Mutating a minibinder against a Burkholderia DUF2218 domain-containing protein

The target is a DUF2218 domain-containing protein from Burkholderia.

Target sequence: MTIRIEPGDKREIAETLGRYFEARSIPFHIEEHPADVLHIGFHADGHPAAVTVTFDEDAFAAFAQWDIEQKRLALRRLADEFAEMMAQRSPTAHAGDLHINRF

Starting binder sequence: SNYYKKSSENSIEWFREMAKAYVESLVEEDAEETAKDAINFARNFFEFYDKEPAFVFLKTLKSELEKKDLSPEKREIAARMLKELIKIFGDKLQ

In silico complex, binder last:
Amino acid sequence: MTIRIEPGDKREIAETLGRYFEARSIPFHIEEHPADVLHIGFHADGHPAAVTVTFDEDAFAAFAQWDIEQKRLALRRLADEFAEMMAQRSPTAHAGDLHINRF
Amino acid sequence: SNYYKKSSENSIEWFREMAKAYVESLVEEDAEETAKDAINFARNFFEFYDKEPAFVFLKTLKSELEKKDLSPEKREIAARMLKELIKIFGDKLQ
């Protein structure tokens, strides 16, 4: 029985977020941390910028319980929410936070 | 694109760039807001990193600030910002 997210699931979440930057040809890096936090560094409008993605304490546990189709739908929702946040970011902001309550 | 990274191999230079960007914004924009942003960034980003990224960020911030001709008000804001950053990095720099 596993309540914590599998390393593969966290990797897949990070890759989903990375696709946002790849689709836009934005240089980036994503770091996966043991505390279920993702740090994303990138460049926006000629300057470096950062986003910290955090998850509600139960979000990973819920994700781990879903089947493959449910996980795929969750990743689509995540990608959409991330894109919305990035679209609402101030172009001059250096750092931002995204907190995921549930997938 | 091949800028996608799995580790922190290039992140040291990125932290240097972030420090330079914060100094530039402190000079050209609202210094109080810039200082708040830098402190929030430090709390969110450096909690999970080793001491070297924090040292590089702080060292670069200090050296870049020394190059700027800041008004007394902005110099005071920068000094308070650096003091807070040193507190955040305290255990990490030991």

All structures and outcomes here are predictions from a structural model, and none has been verified by experiment.

1. One would expect the E17L+F48Q variant to bind the target far more weakly than the starting binder, which is the first template. In the template, Glu17 on binder helix 1 hydrogen-bonds to target His43 and rests against Pro48, while Phe48 on helix 2 covers target His33, Ala35 and Val37. Leucine cannot make that hydrogen bond, and glutamine replaces a broad ring with a flexible amide. Either loss could matter, but the variant has no reliably modelled binding position to check.

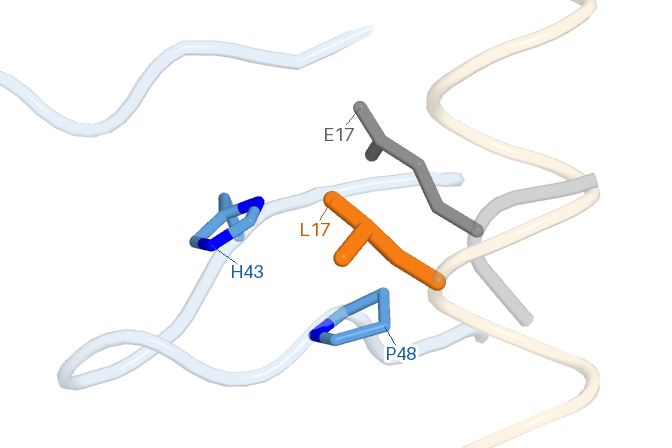
E17L beside target His43 and Pro48, with the old side chain in gray, the new one in orange and target residues in blue. Dashes in these pictures mark polar contacts in a single prediction; the discussion ignores those that don't recur across predictions.

2. Against the target, the S25E+F41L+F45Y form is predicted to perform worse than the template. Binder Ser25 starts out hydrogen-bonded to target His94. On helix 2, Phe41 lies against target Ala50 and Ala95, and Phe45 against target His39 and Ala50. Glutamate may be too long for serine's role, leucine may cover the alanines less fully, and tyrosine adds a hydroxyl that needs a partner. The new complex is too uncertain to separate these ideas.

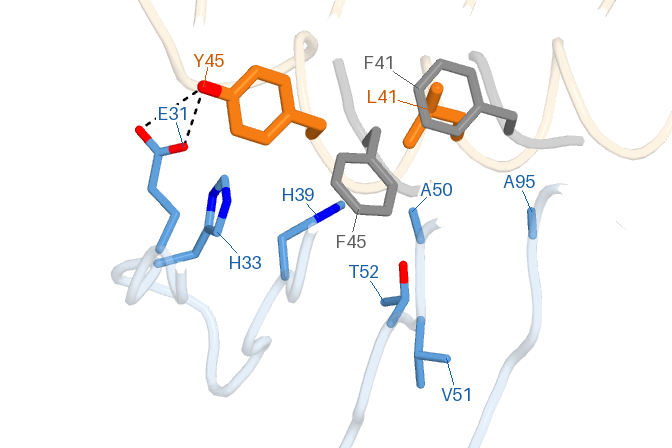
F45Y and F41L, with target residues including His39, Ala50, Thr52 and Ala95.

3. Once S8A+E17L+F48Q is introduced, the computed interaction with the target weakens sharply. This design repeats the mutations of design 1 and adds one at binder Ser8, which has no consistent target contact. Again no dependable complex emerges. The simplest reading is that the shared pair does the damage and alanine cannot make up for it.

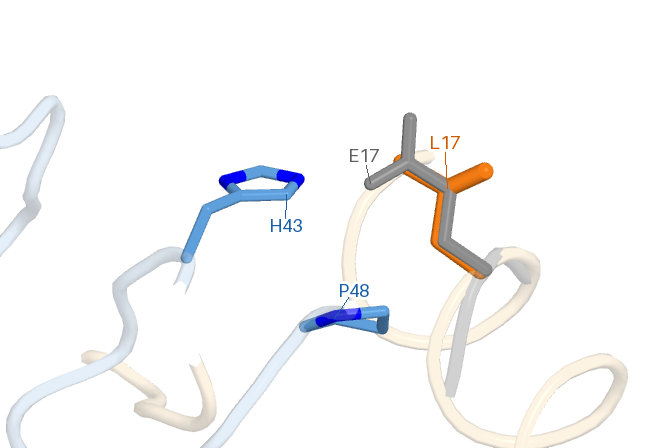
E17L near target His43 and Pro48, with the variant superimposed on the template's pose.

4. Next is K5E+F41Y, which is predicted to bind about as strongly as the template. Binder Lys5 only grazes target Phe28, whereas Glu5 meets target Thr2. Binder Tyr41 keeps the ring's contacts with target Ala50 and Ala95 and adds a hydrogen bond to His39. The binder also shifts: its Ser11 gains a hydrogen bond to target Glu31, but its Asn44 loses a backbone bond to target His39, and its Trp14 and Phe45 leave target Ala50. Gains and losses seem to cancel, and the template stays.

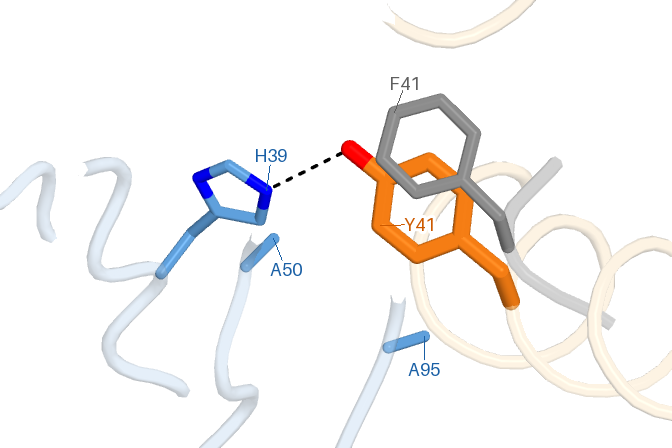
F41Y with target His39, Ala50 and Ala95.

5. The Y4G+F45M+F48K variant would be expected to bind more weakly than the template. It removes the rings of binder Tyr4, which touches target Glu15, and of binder Phe45 and Phe48, which together cover the target sheet around His33, Val37, His39 and Ala50. Methionine and lysine are flexible and lack a flat face, so they may cover that surface poorly. With no trustworthy placement of the variant, no single mutation can be blamed.

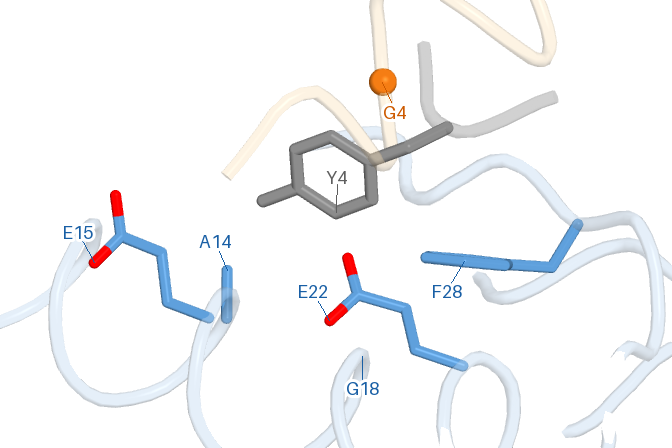
Y4G with target Ala14, Glu15, Gly18, Glu22 and Phe28.

6. The M18K+D37F form performs far worse than the template in the predictions. Binder Met18 sits among target Pro48, Ala49 and His94, while binder Asp37 just brushes target His94 and Ala95. Lysine would bring a charge into a largely nonpolar contact, and phenylalanine could crowd the same patch from helix 2. Both explanations are inferences, since the variant's binding position is unresolved.

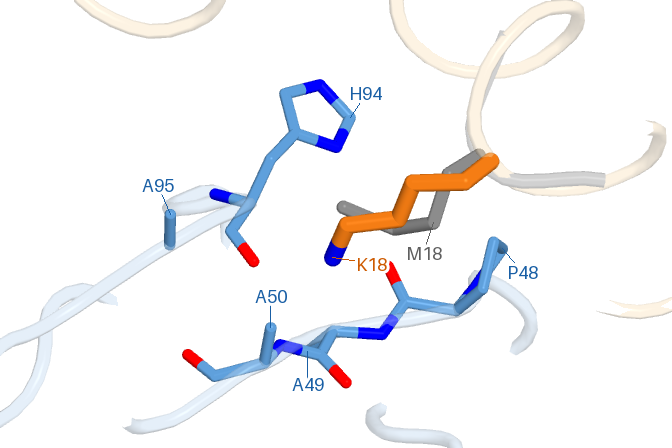
M18K among target Pro48, Ala49, Ala50, His94 and Ala95, with the variant superimposed on the template's pose.

7. With Y22Q+S25D in place, the modelled interaction weakens greatly. Both binder positions engage target His94, Tyr22 through packing and Ser25 through a hydrogen bond. Glutamine gives up the aromatic surface, and aspartate swaps a small neutral hydroxyl for a charge. No convincing complex results, which suggests that the hold on this target loop matters.

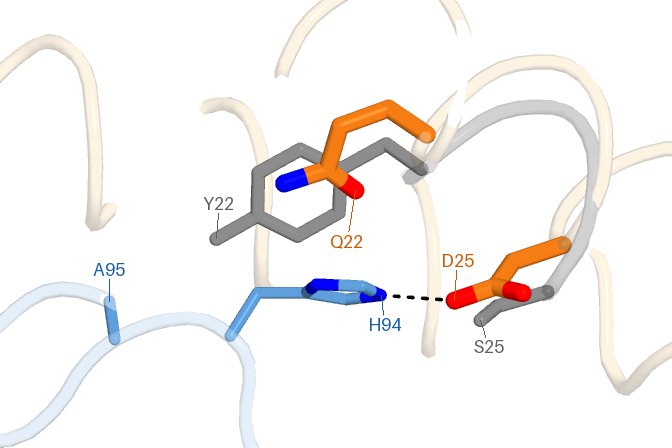
S25D and Y22Q next to target His94 and Ala95.

8. Next is F45W+F48Y, which is predicted to bind more strongly than the template. Binder Trp45 keeps phenylalanine's contacts with target His39 and Ala50, reaches Ile40 and hydrogen-bonds to Thr52. Binder Tyr48 stays on target His33 and Val37 and trades Ala35 for His39. Aromatics bearing a polar group plausibly suit a sheet that mixes small hydrophobic residues with histidine and threonine. Shape may count too, since tyrosine at 45 is part of the weaker design 2. Neither mutation is tested alone, and both enter the template.

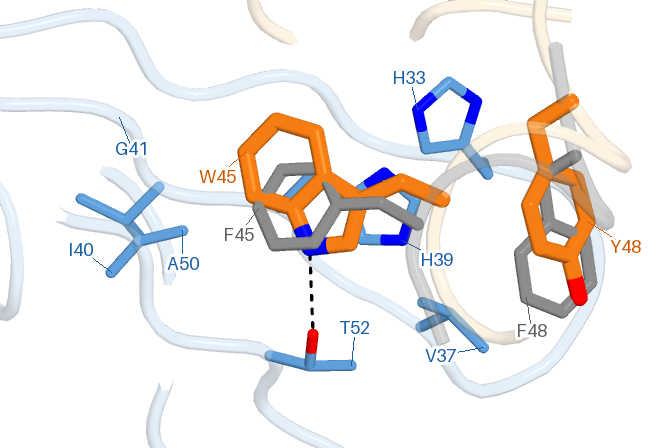
F45W and F48Y, with target residues including His33, Val37, His39, Ile40, Ala50 and Thr52.

9. One would expect K5R+E17Y to bind much more weakly than the new template. There, binder Lys5 forms a salt bridge with target Glu31, and binder Glu17 still bonds to target His43. Arginine preserves the charge but alters its geometry, while tyrosine puts a bulky neutral ring beside target His43 and Pro48. The latter looks more disruptive, although the variant cannot be placed well enough to tell.

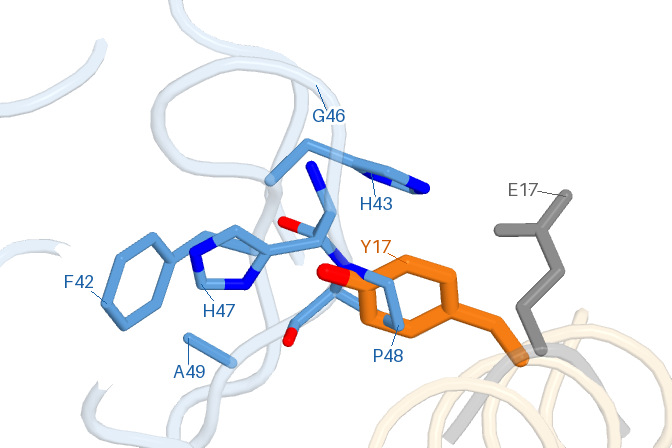
E17Y near target Phe42, His43 and Pro48, with the variant superimposed on the template's pose.

10. Against the target, K6R+E9F+E17V is computed to perform far worse than the template. Binder Lys6 makes a salt bridge with target Glu22, leans on Phe28 and pairs its backbone with Ile30. Binder Glu9 hydrogen-bonds to target His29 and His43. Phenylalanine and valine remove the carboxylates of binder Glu9 and Glu17, probably leaving those histidines without partners, and arginine may fit differently from lysine. The model settles on no clear complex.

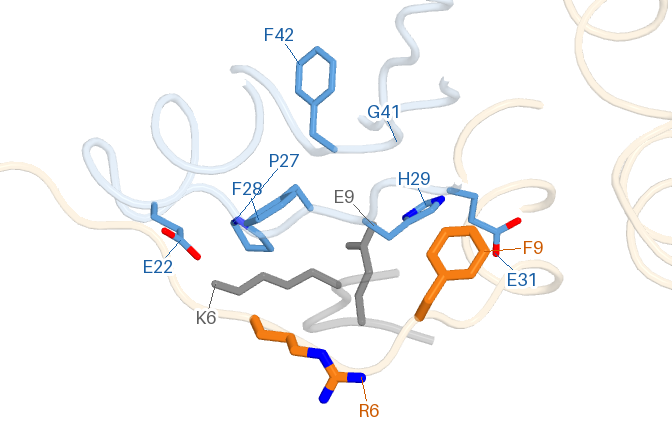
E9F and K6R near target Glu22, Phe28, His29 and Glu31, with the variant superimposed on the template's pose.

11. Once Y4G+N40L is introduced, the predicted interaction strengthens greatly. In the template, Tyr4 contacts target Ala14 and Ile30 and pairs its backbone with Glu32, whereas Gly4 only skims target Ile30. Binder Tyr3 now gains contact with target Phe28. On helix 2, Leu40 exchanges asparagine's hydrogen bond to target Asp97 for packing against Ala95, and binder Trp14 and Met18 pick up target Phe42 and Ala50, respectively. Glycine may let the N-terminal segment settle differently while leucine extends the nonpolar face, but the contacts do not fully explain so large a gain. Y4G also occurs in the weaker design 5, so the credit belongs to the pair, and both are carried forward.

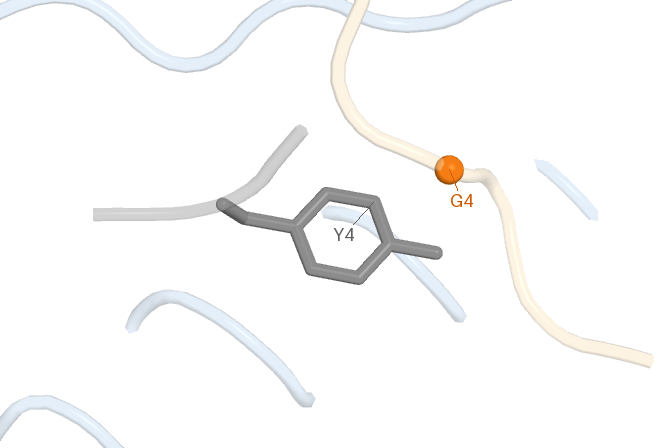
Y4G with the old binder superimposed on the new pose, and no target residue near enough to be drawn.

12. Next is E17D+Y49N, which is predicted to bind far more weakly than the template. Binder Asp17 keeps the contacts with target His43 and Pro48. Binder Asn49 hydrogen-bonds to target Glu31 and His33, but lacks tyrosine's packing on His33 and its bond to His39. The binder shifts, taking its Tyr3 off target Phe28 and Ile30 and its Trp14 off target Pro48. The shorter side chains may be reaching their partners at the cost of packing elsewhere.

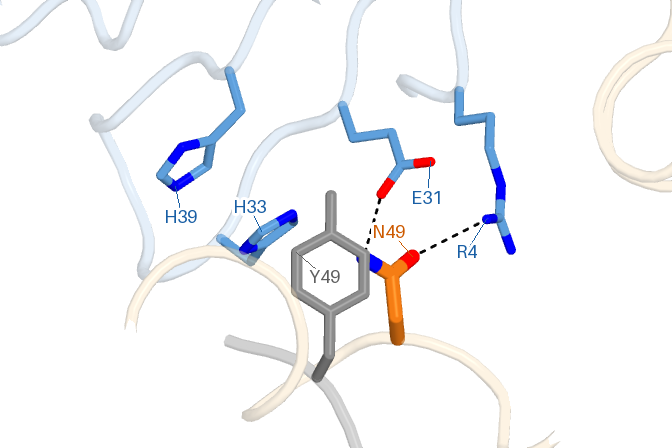
Y49N with target Arg4, Glu31, His33 and His39.

13. The N2H+K5P+K6L variant would be expected to bind more tightly than the template. Binder Asn2 has no lasting contact, but His2 forms backbone-to-backbone hydrogen bonds with target Phe28 and Ile30 and lies against His29. Binder Ser1 also engages target Phe28. Binder Pro5, like the lysine before it, hardly meets target Glu31, and binder Leu6 retains the packing on target His29 and the backbone bond to Glu31. The N-terminus appears to pair with the target like an extra strand, perhaps stiffened by proline. All three mutations join the template.

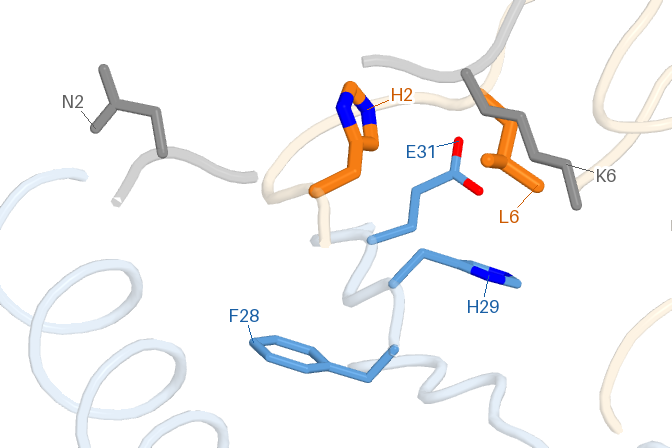
N2H and K6L beside target Phe28, His29 and Glu31, with the old binder superimposed on the new pose.

14. The P5R+Y22K+E29F form is predicted to perform far worse than the template. Binder Tyr22 and Glu29 rest on target His94 and Thr92, respectively, while binder Pro5 makes little contact. The new arrangement is uncertain. As in design 7, losing the ring beside target His94 is a reasonable suspect, though a looser N-terminus or the bulky phenylalanine could contribute.

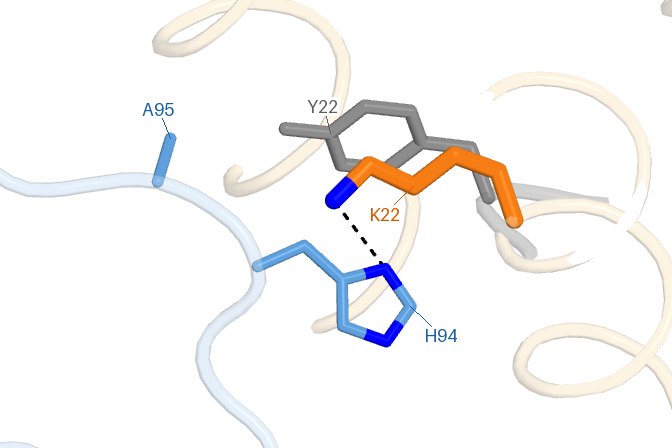
Y22K next to target His94 and Ala95.

15. With E29H+L61I introduced, the computed interaction weakens sharply. Binder His29 retains only a trace of glutamate's contact with target Thr92, and position 61 on binder helix 3 has no steady contact before or after. Binder Ser1 and His2 lose their hydrogen bonds to target Phe28, although binder Asn44 gains one to target Asp97. A β-branched isoleucine might disturb the binder's own helix packing, but the local contacts do not explain the size of the drop.

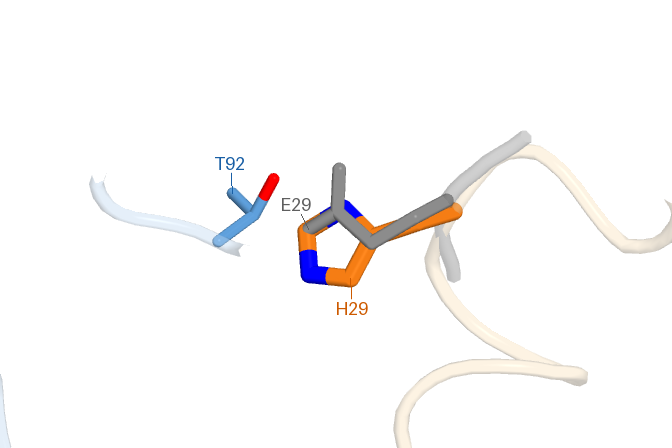
E29H beside target Thr92.

16. Next is W14F+E29H, which is predicted to bind far more weakly than the template. Binder Trp14 spans target His29, Gly41, Phe42, Pro48 and Ala49, whereas Phe14 reaches only His29 and Gly41. The new histidine at binder position 29 leaves target Thr92, and binder Ser1, His2 and Leu6 each lose a contact. A large indole probably fills the space over the target's glycine better than a phenyl ring does. However, E29H also appears in design 15 and may share the blame.

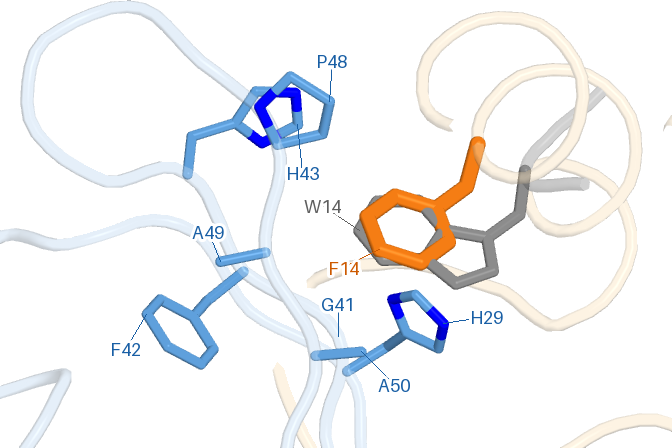
W14F, with target residues including His29, Gly41, Phe42, Pro48 and Ala49.

The best binder overall is design 13, which carries N2H+Y4G+K5P+K6L+N40L+F45W+F48Y and is predicted to bind far better than the starting sequence.

Final binder sequence: SHYGPLSSENSIEWFREMAKAYVESLVEEDAEETAKDAILFARNWFEYYDKEPAFVFLKTLKSELEKKDLSPEKREIAARMLKELIKIFGDKLQ

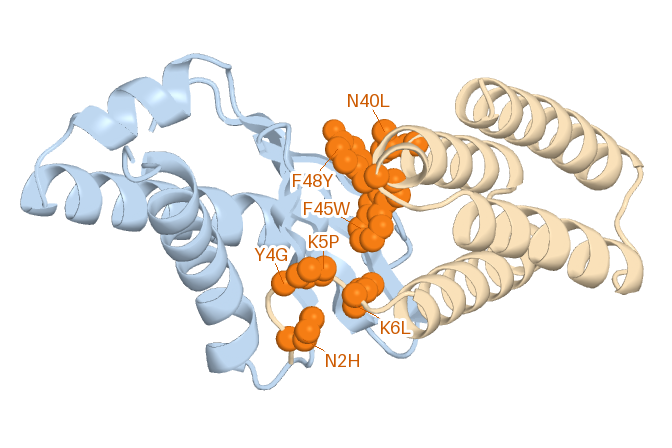
The whole final complex, with the target in pale blue, the binder in pale orange and side chains that differ from the start as orange spheres.

For this target, the predictions favor large aromatics across the sheet: binder Trp14 over target Gly41 and Phe42, Trp45 against target His39, Ala50 and Thr52, and Tyr48 and Tyr49 around target His33 and His39. They favor nonpolar support from binder Met18, Leu40 and Phe41 near target Pro48, Ala50 and Ala95, with tyrosine apparently tolerated at 41. Binder Glu17 is best left paired with target His43, Tyr22 and Ser25 with target His94, and Glu29 with target Thr92. At the N-terminus, the preferred combination is binder His2, Gly4, Pro5 and Leu6, with the backbone running along target Phe28 to Glu31 and binder Tyr3 lying against the target helix.

The predictions disfavor designs that shrink the aromatics facing the sheet or target His94, put a charge at binder positions 18, 22, 25 or 48, or replace Glu17 or Glu29. Every design changes several residues at once, so these preferences are firmer for the combinations than for any single position.